# Substitutions in a minibinder against an HD-GYP domain-containing protein

Target, an HD-GYP domain-containing protein from Xanthomonadaceae: MSFDPSPDFTEIACSLESLALAIEVRDAYTRGHCDRTGRIARALGQCFDLDAAQLEQLELAAHFHDVGKIGVPDRVLLHPGTVPDDDWPAIRAHSALGERIFLASGHEHAVEVARLIRHHHEAMDGSGYPDGLAGDAIPLGARLLRVADSYDAMTTRRTYAEARPHDMAMRILHGEQDGKIDPEVFRVFERLMRDTALRDG

Starting binder, 82 residues: LRERSPRYRRYRKRALSLSDEEIERYLDRQIRNFRKLLKVIRRLVADEESDEDLKELDKRLERLFRDFIEVMREIYEERQRR

Modelled complex:
Amino acid sequence: MSFDPSPDFTEIACSLESLALAIEVRDAYTRGHCDRTGRIARALGQCFDLDAAQLEQLELAAHFHDVGKIGVPDRVLLHPGTVPDDDWPAIRAHSALGERIFLASGHEHAVEVARLIRHHHEAMDGSGYPDGLAGDAIPLGARLLRVADSYDAMTTRRTYAEARPHDMAMRILHGEQDGKIDPEVFRVFERLMRDTALRDG
Amino acid sequence: LRERSPRYRRYRKRALSLSDEEIERYLDRQIRNFRKLLKVIRRLVADEESDEDLKELDKRLERLFRDFIEVMREIYEERQRR
Repeated sequence: MSFDPSPDFTEIACSLESLALAIEVRDAYTRGHCDRTGRIARALGQCFDLDAAQLEQLELAAHFHDVGKIGVPDRVLLHPGTVPDDDWPAIRAHSALGERIFLASGHEHAVEVARLIRHHHEAMDGSGYPDGLAGDAIPLGARLLRVADSYDAMTTRRTYAEARPHDMAMRILHGEQDGKIDPEVFRVFERLMRDTALRDG
Repeated sequence: LRERSPRYRRYRKRALSLSDEEIERYLDRQIRNFRKLLKVIRRLVADEESDEDLKELDKRLERLFRDFIEVMREIYEERQRR
């Protein structure tokens, strides 16, 4: 595993790993999701020539991007099927809460990482959340993280959904290039994922 | 043997590498720090949620704390058997 907490973490930052562990205890999908997403995101970041600090920031964001789900009510988070319109504000709030939790950690990269966590659900056409950022206003790391996160979510078995094959996940992401995900990121991701080691992880 | 996450396995490996004096201090620190983090999270949400949503959050935080304690106990017990 490539992720290690920084020695500069405050007592709250050291507890982020414990929070993530507690969340993962309950759900087979959640077990390993952040680690797999982190490996994919790091490999993708290397293709975009991110430096060592940026890669660390991206991996940290991947490992902790879902901590804000602690603030989503169980009735909303665990709802099978389509999310009712009245519940979407609660789901959308998790990325902003995740940002605030990570900022409280005092990590030397806290501002940069929290920014990636906040924006990892933004969409290139501005239809995403929480701020409705569009295009290049979305940090590159958040655009990379979104693709890695979406792929892992589709290709990993979940309580209410079967894992989708690699080819189906890629077709779905291909279709999202026209509004949701960055087309340049997807083209690089498509070449990267020819490496089957990243698919198996 | 267990279908546990890479994160769980890292905690377990660290716990197995610690001395008898170190392990109890380490686990106590993890538990105290986790409780402090949950209090911080509670404060972050407090001004933005209804009383009813805060009660639901409190129940969820209590459940997460119990689950974390159970994991720490499991790791401690496994270490003591070795």

The site is largely helical. Binder helix 1 lies against target Glu17, Leu21, Glu24 and Asp35, a mostly acidic surface. Helix 2 runs past target Ser15 and Leu19 toward Arg100 and Ile101, while helix 3 meets target Ala22, Arg26 and Ile70.

All structures and binding effects here are computed predictions, not experimental findings. Each round applies substitutions to the best binder so far, called the incumbent.

## Helix 1 and the opposing helices

Round 1 combines Arg7→Lys and Ile41→Phe. Binder Arg7 forms salt bridges with target Glu17 and Glu24, lies across Ala20 and Leu21, and hydrogen-bonds to the His63 backbone. Binder Ile41 contacts target Ile70 and Ile101. Owing to these substitutions, the complex is predicted to weaken greatly, and the starting design stays. No reliable pose emerges, so contacts cannot explain the loss. Lysine may fail to reproduce arginine's hydrogen bonds, or phenylalanine may be too bulky.

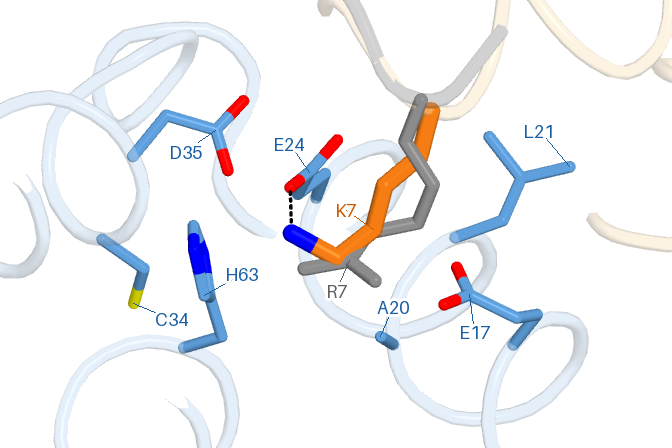
Arg7→Lys near target Glu17, Glu24 and His63, with the old side chain gray, the new one orange and target residues blue. Throughout, dashed lines are the polar contacts of just the one model drawn; only those that persist from model to model count as bonds in the text.

Round 2 introduces Arg2→Leu and Tyr11→Phe. Binder Arg2 has no stable partner, while Tyr11 touches target Glu17 and Leu21 and hydrogen-bonds to Ser18. Once both are in place, binding is expected to increase, and this variant becomes the incumbent. Leu2 reaches target Val25, and Phe11 rests on target Ser18 and Leu21. Added nonpolar contact may help, and the tyrosine hydroxyl appears dispensable.

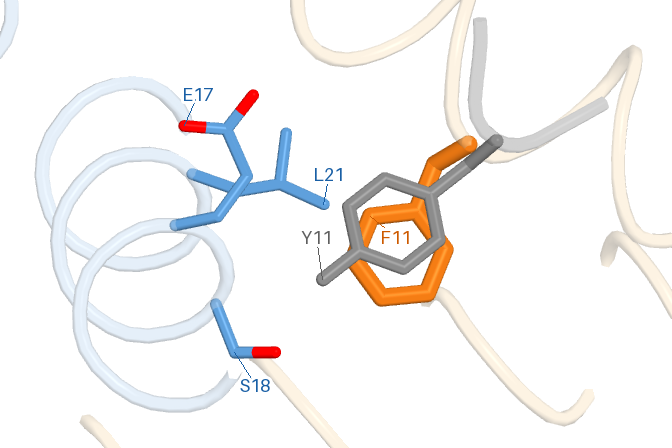
Tyr11→Phe beside target Glu17, Ser18 and Leu21.

Round 3 tests Gln30→Leu, Phe34→Gln, Glu56→Asp and Arg60→Ile. Binder Gln30 grazes target Cys14 and Ser18, and Phe34 covers target Ser18, Leu19 and Ala22. Binder Glu56 brushes target Pro73, which Arg60 contacts while hydrogen-bonding to the target's Ile70 backbone. The resulting binder roughly matches the incumbent in predicted binding and is not adopted. In a shifted pose, Leu30 lacks a steady partner, Gln34 hydrogen-bonds to target Ser15, Ile60 meets target Arg26 and Ile70, and Asp56 approaches the like-charged target Asp74. Gains and losses may cancel.

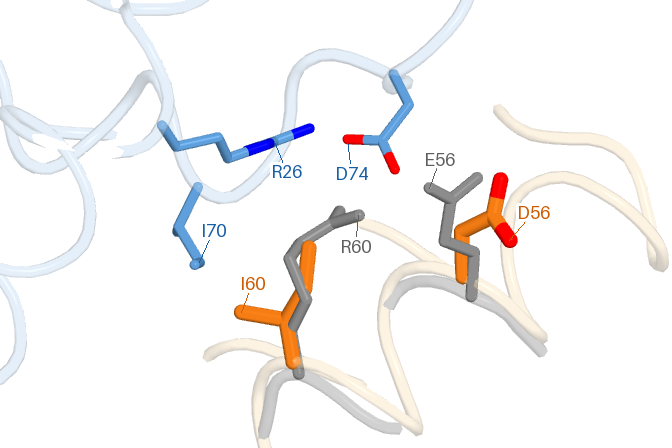
Arg60→Ile and Glu56→Asp near target Arg26, Ile70 and Asp74, with the old binder laid onto the new pose.

Round 4 comprises Pro6→Tyr, Phe11→Ile, Asn33→Gln and Val40→Asp. Binder Pro6 touches target Gly32 and Asp35, and Phe11 touches target Ser18 and Leu21. Binder Asn33 makes a backbone hydrogen bond with target Ser15, and Val40 grazes target Ala104. Built from the incumbent, this variant is modelled as much the weaker binder and is discarded. Tyr6 retains target Asp35 and Gln33 adds target Glu11, but Ile11 and Asp40 make no steady contact. Binder Arg7 and Arg10 lose their respective bonds to target His63 and Asp35, suggesting that helix 1 sits less well.

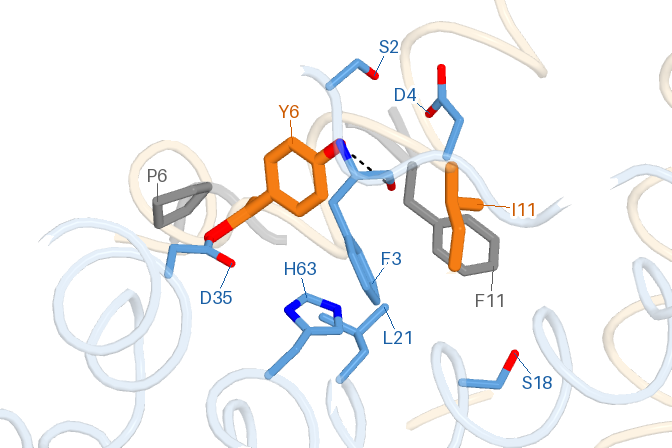
Pro6→Tyr and Phe11→Ile near target Ser18, Leu21, Asp35 and His63.

## The nonpolar surface around target Ile70 and Ile101

Round 5 pairs Ile41→Met with Leu64→Asp. Binder Ile41 lies against target Ile70 and Ile101, and Leu64 against target Ala22, Ile23 and Ile70. On this prediction, the pair would make binding weaker, so the incumbent stands. Met41 keeps both partners, whereas Asp64 only skims target Arg26 and Ile70, and binder Leu61 loses target Ile70. A carboxylate probably suits this nonpolar surface poorly, although its effect is not isolated.

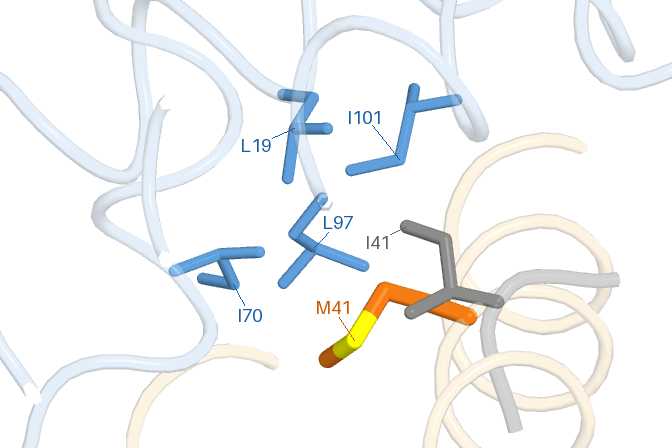
Ile41→Met among target Leu19, Ile70, Leu97 and Ile101.

Round 6 introduces Leu44→Met and Leu57→Phe. Binder Leu44 contacts target Arg100 and Ile101, with a backbone hydrogen bond to the former, while Leu57 scarcely reaches target Ile70. The computed verdict is a gain in binding, and both substitutions are carried forward. Met44 keeps the old contacts and adds target Leu97, and Phe57 settles on target Ile70 and Gly71. The longer chain and larger ring plausibly cover this patch more fully.

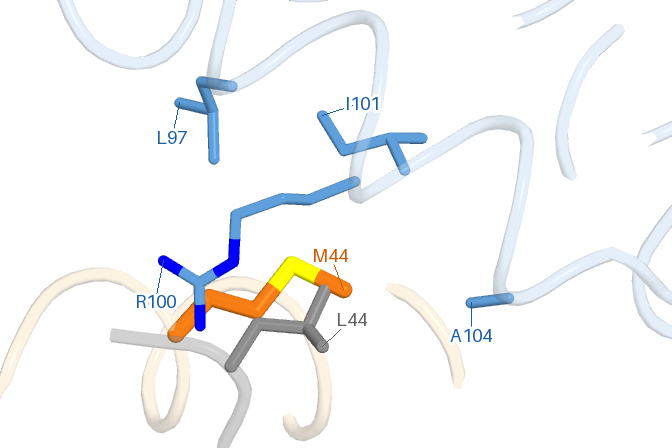
Leu44→Met beside target Leu97, Arg100, Ile101 and Ala104.

Round 7 combines Arg14→Trp and Leu64→Asp. Binder Arg14 has no stable contact, while Leu64 meets target Ala22, Ile23 and Ile70. Owing to this pair, the modelled complex weakens sharply, and neither is kept. Trp14 finds target Pro5 and Pro7, but Asp64 makes only marginal contacts, and binder Glu48 loses its salt bridge to target Arg100. A second loss involving Asp64 suggests that this position prefers a nonpolar side chain.

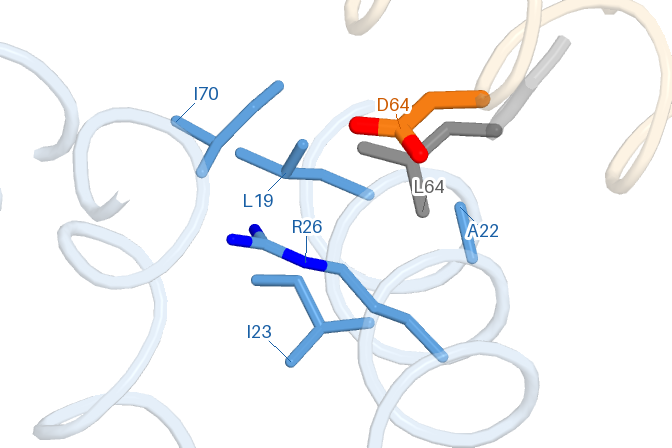
Leu64→Asp near target Ala22, Ile23, Arg26 and Ile70.

## The charged margins of the site

Round 8 tests Leu1→Ser, Arg4→Asp, Asn33→Leu and Tyr76→Trp. Binder Leu1 brushes target Arg31, and Asn33 touches target Glu11 and makes its backbone hydrogen bond with Ser15. Binder Arg4 and Tyr76 have no steady partners. Once these changes are made, binding is expected to rise, and all four enter the incumbent. Leu33 keeps target Glu11 without the hydrogen bond, and the other positions gain nothing. The contacts do not explain the improvement.

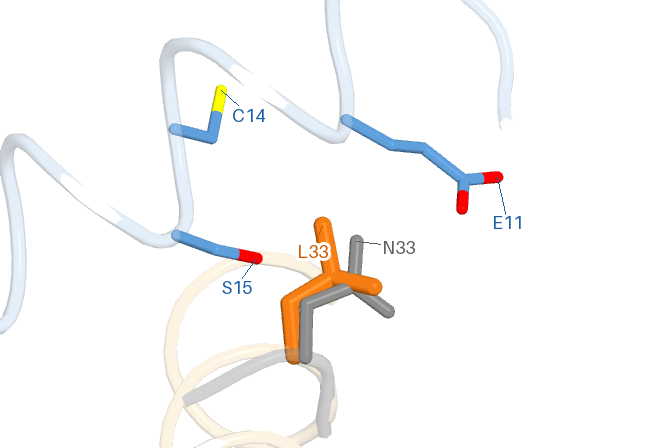
Asn33→Leu beside target Glu11, Cys14 and Ser15.

Round 9 comprises Arg7→Ile, Leu33→Asn, Arg63→Glu and Val71→Ala. Binder Arg7 bonds to target Glu17, Glu24 and His63, and Leu33 touches target Glu11. Binder Arg63 abuts the like-charged target Arg26, and Val71 grazes target Leu21 and Val25. This binder is predicted to underperform the incumbent by a wide margin and is dropped. Ile7 preserves the packing but none of the polar bonds, and Ala71 loses contact. These losses apparently outweigh a new salt bridge from Glu63 to target Arg26 and the restored Asn33 hydrogen bond.

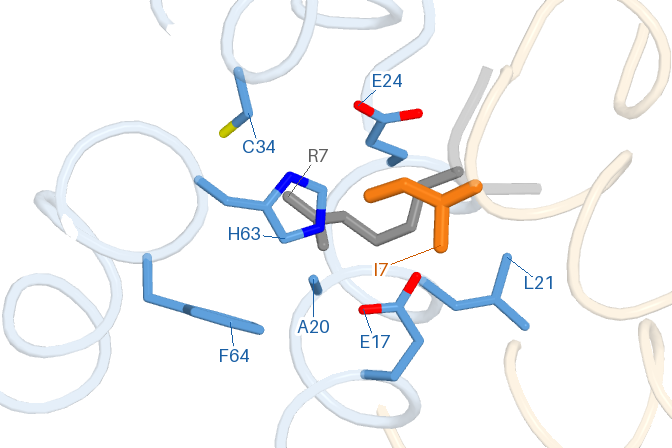
Arg7→Ile near target Glu17, Ala20, Leu21, Glu24 and His63.

Round 10 pairs Arg10→Gln with Met44→Glu. Binder Arg10 forms a salt bridge with target Asp35, and Met44 lies on target Arg100 and Ile101. Derived from the incumbent, the variant is the weaker binder in the model and is set aside. Gln10 has no steady contact, and Glu44 hardly engages target Arg100 despite its opposite charge. Lost charge pairing and lost packing may both contribute.

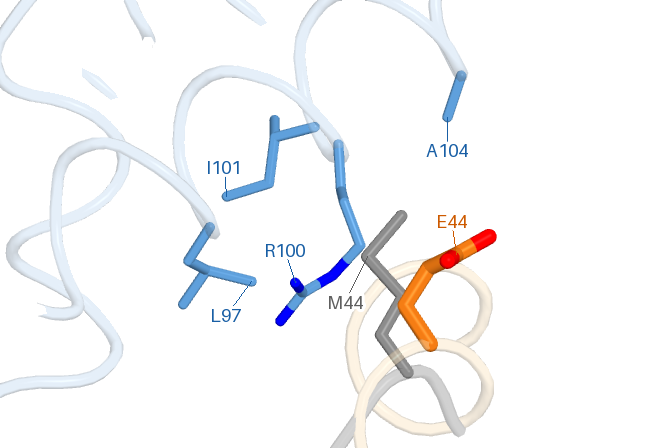
Met44→Glu beside target Leu97, Arg100 and Ile101.

Round 11 introduces Arg7→Ile and Arg60→Val. Binder Arg7 bridges target Glu17 and Glu24, while Arg60 hydrogen-bonds to the target backbone at Ile70 and Val72. On this prediction, binding would be weaker, and the incumbent remains. Ile7 still packs in place and Val60 meets target Arg26, but neither side chain can donate a hydrogen bond, a likely source of the loss.

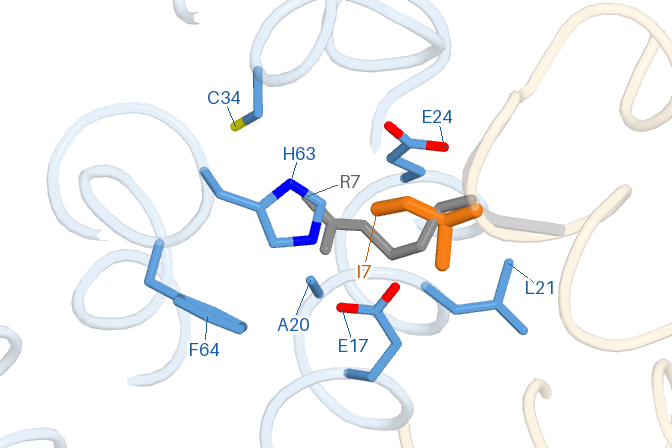
Arg7→Ile among target Glu17, Leu21, Glu24, His63 and Phe64.

## Target Ala104 and the surface from Glu17 to Asp35

Round 12 tests Val40→Phe and Asp47→Gly. Binder Val40 only skims target Ala104, and Asp47 has no stable partner. The computed verdict on binding is neutral, so neither is adopted. Phe40 makes fuller contact with target Ala104, which may add little or be offset by a helix-destabilizing glycine.

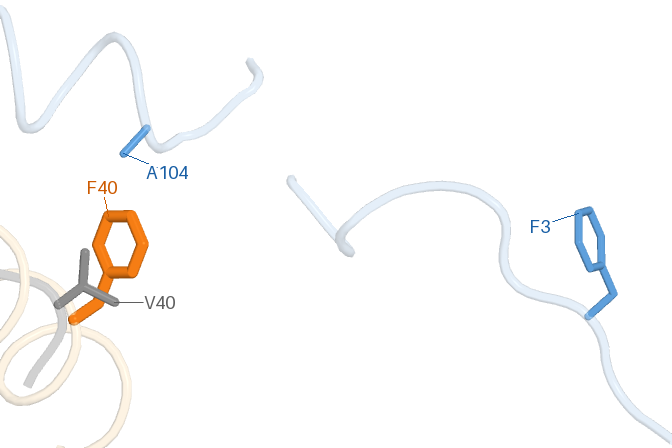
Val40→Phe near target Phe3 and Ala104.

Round 13 combines Arg7→Ile and Val40→Phe, replacing the partner of target Glu17, Glu24 and His63 and the light contact with target Ala104. Owing to these substitutions, the complex is predicted to weaken greatly, and the incumbent is retained. Phe40 again meets target Ala104, while Ile7 packs without polar bonds. Because Phe40 is tolerated alongside Gly47 in round 12, losing Arg7 is the likelier cause.

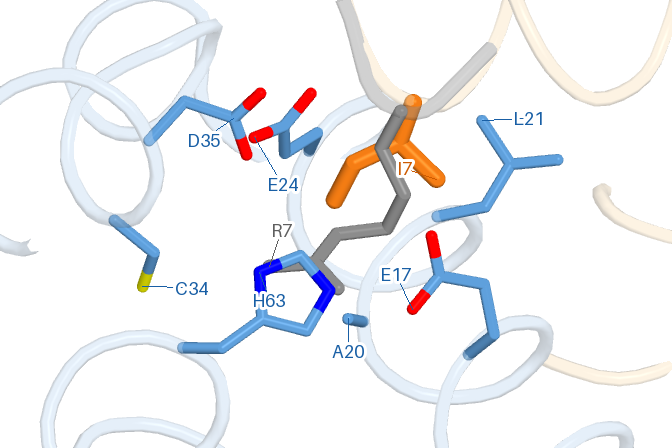
Arg7→Ile near target Glu17, Glu24, Asp35 and His63.

Round 14 pairs Arg7→Ile with Asp67→Lys. Binder Arg7 bridges the two target glutamates, and Asp67 touches target Val25 and forms a salt bridge with Arg26. Once both are replaced, binding is expected to decrease, and the variant is not kept. Ile7 retains its packing and Lys67 retains target Val25, but both positions lose their salt bridges. Packing alone seems insufficient at position 7.

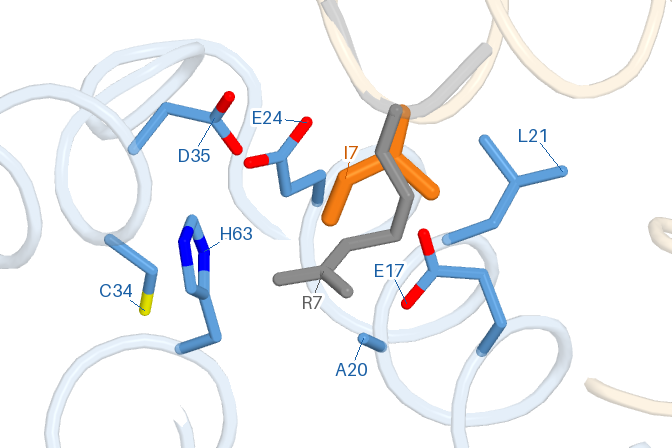
Arg7→Ile beside target Glu17, Ala20, Leu21 and Glu24.

Round 15 comprises Pro6→Asp, Phe11→Leu, Gln30→Lys and Asp67→Ser. Binder Pro6 contacts target Gly32 and Asp35, and Phe11 now only grazes target Leu21. Binder Gln30 touches target Cys14, and Asp67 engages target Val25 and Arg26. This binder about matches the incumbent in predicted binding and does not replace it. Asp6 sits against the like-charged target Asp35, Leu11 and Lys30 make faint contacts, and Ser67 keeps both neighbours without the salt bridge. A new bridge from binder Arg10 to target Glu17 may compensate.

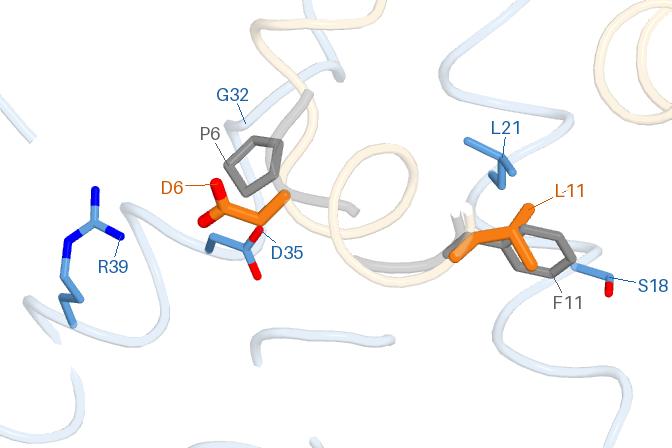
Pro6→Asp and Phe11→Leu near target Ser18, Leu21, Gly32 and Asp35.

## The interface as a whole

The best design is the round 8 variant, which is predicted to bind far better than the start. It carries Leu1→Ser, Arg2→Leu, Arg4→Asp, Tyr11→Phe, Asn33→Leu, Leu44→Met, Leu57→Phe and Tyr76→Trp.

Final binder: SLEDSPRYRRFRKRALSLSDEEIERYLDRQIRLFRKLLKVIRRMVADEESDEDLKEFDKRLERLFRDFIEVMREIWEERQRR

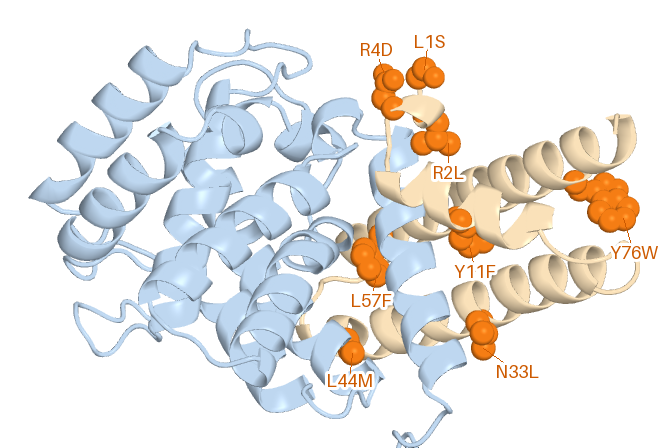
The final complex, with the target pale blue, the binder pale orange and side chains that differ from the start as orange spheres.

The predictions favor arginine at binder position 7, joining target Glu17, Glu24 and the His63 backbone. Every variant lacking it fares worse, though each carries other changes. They also favor nonpolar coverage of target Ala22, Ile70 and Ile101, supplied by binder Ile41, Met44, Phe57, Leu61 and Leu64. Binder Leu2 and Phe11 are favored as a pair, and binder Arg10 and Glu48 complement the charges of target Asp35 and Arg100.

Binder Phe34, Arg60 and Asp67 contact the target but appear replaceable in some combinations. The predictions argue against lysine or isoleucine at position 7 and acidic side chains at positions 44 and 64. A new contact elsewhere does not rescue the designs that gain one while giving up Arg7 or Leu64.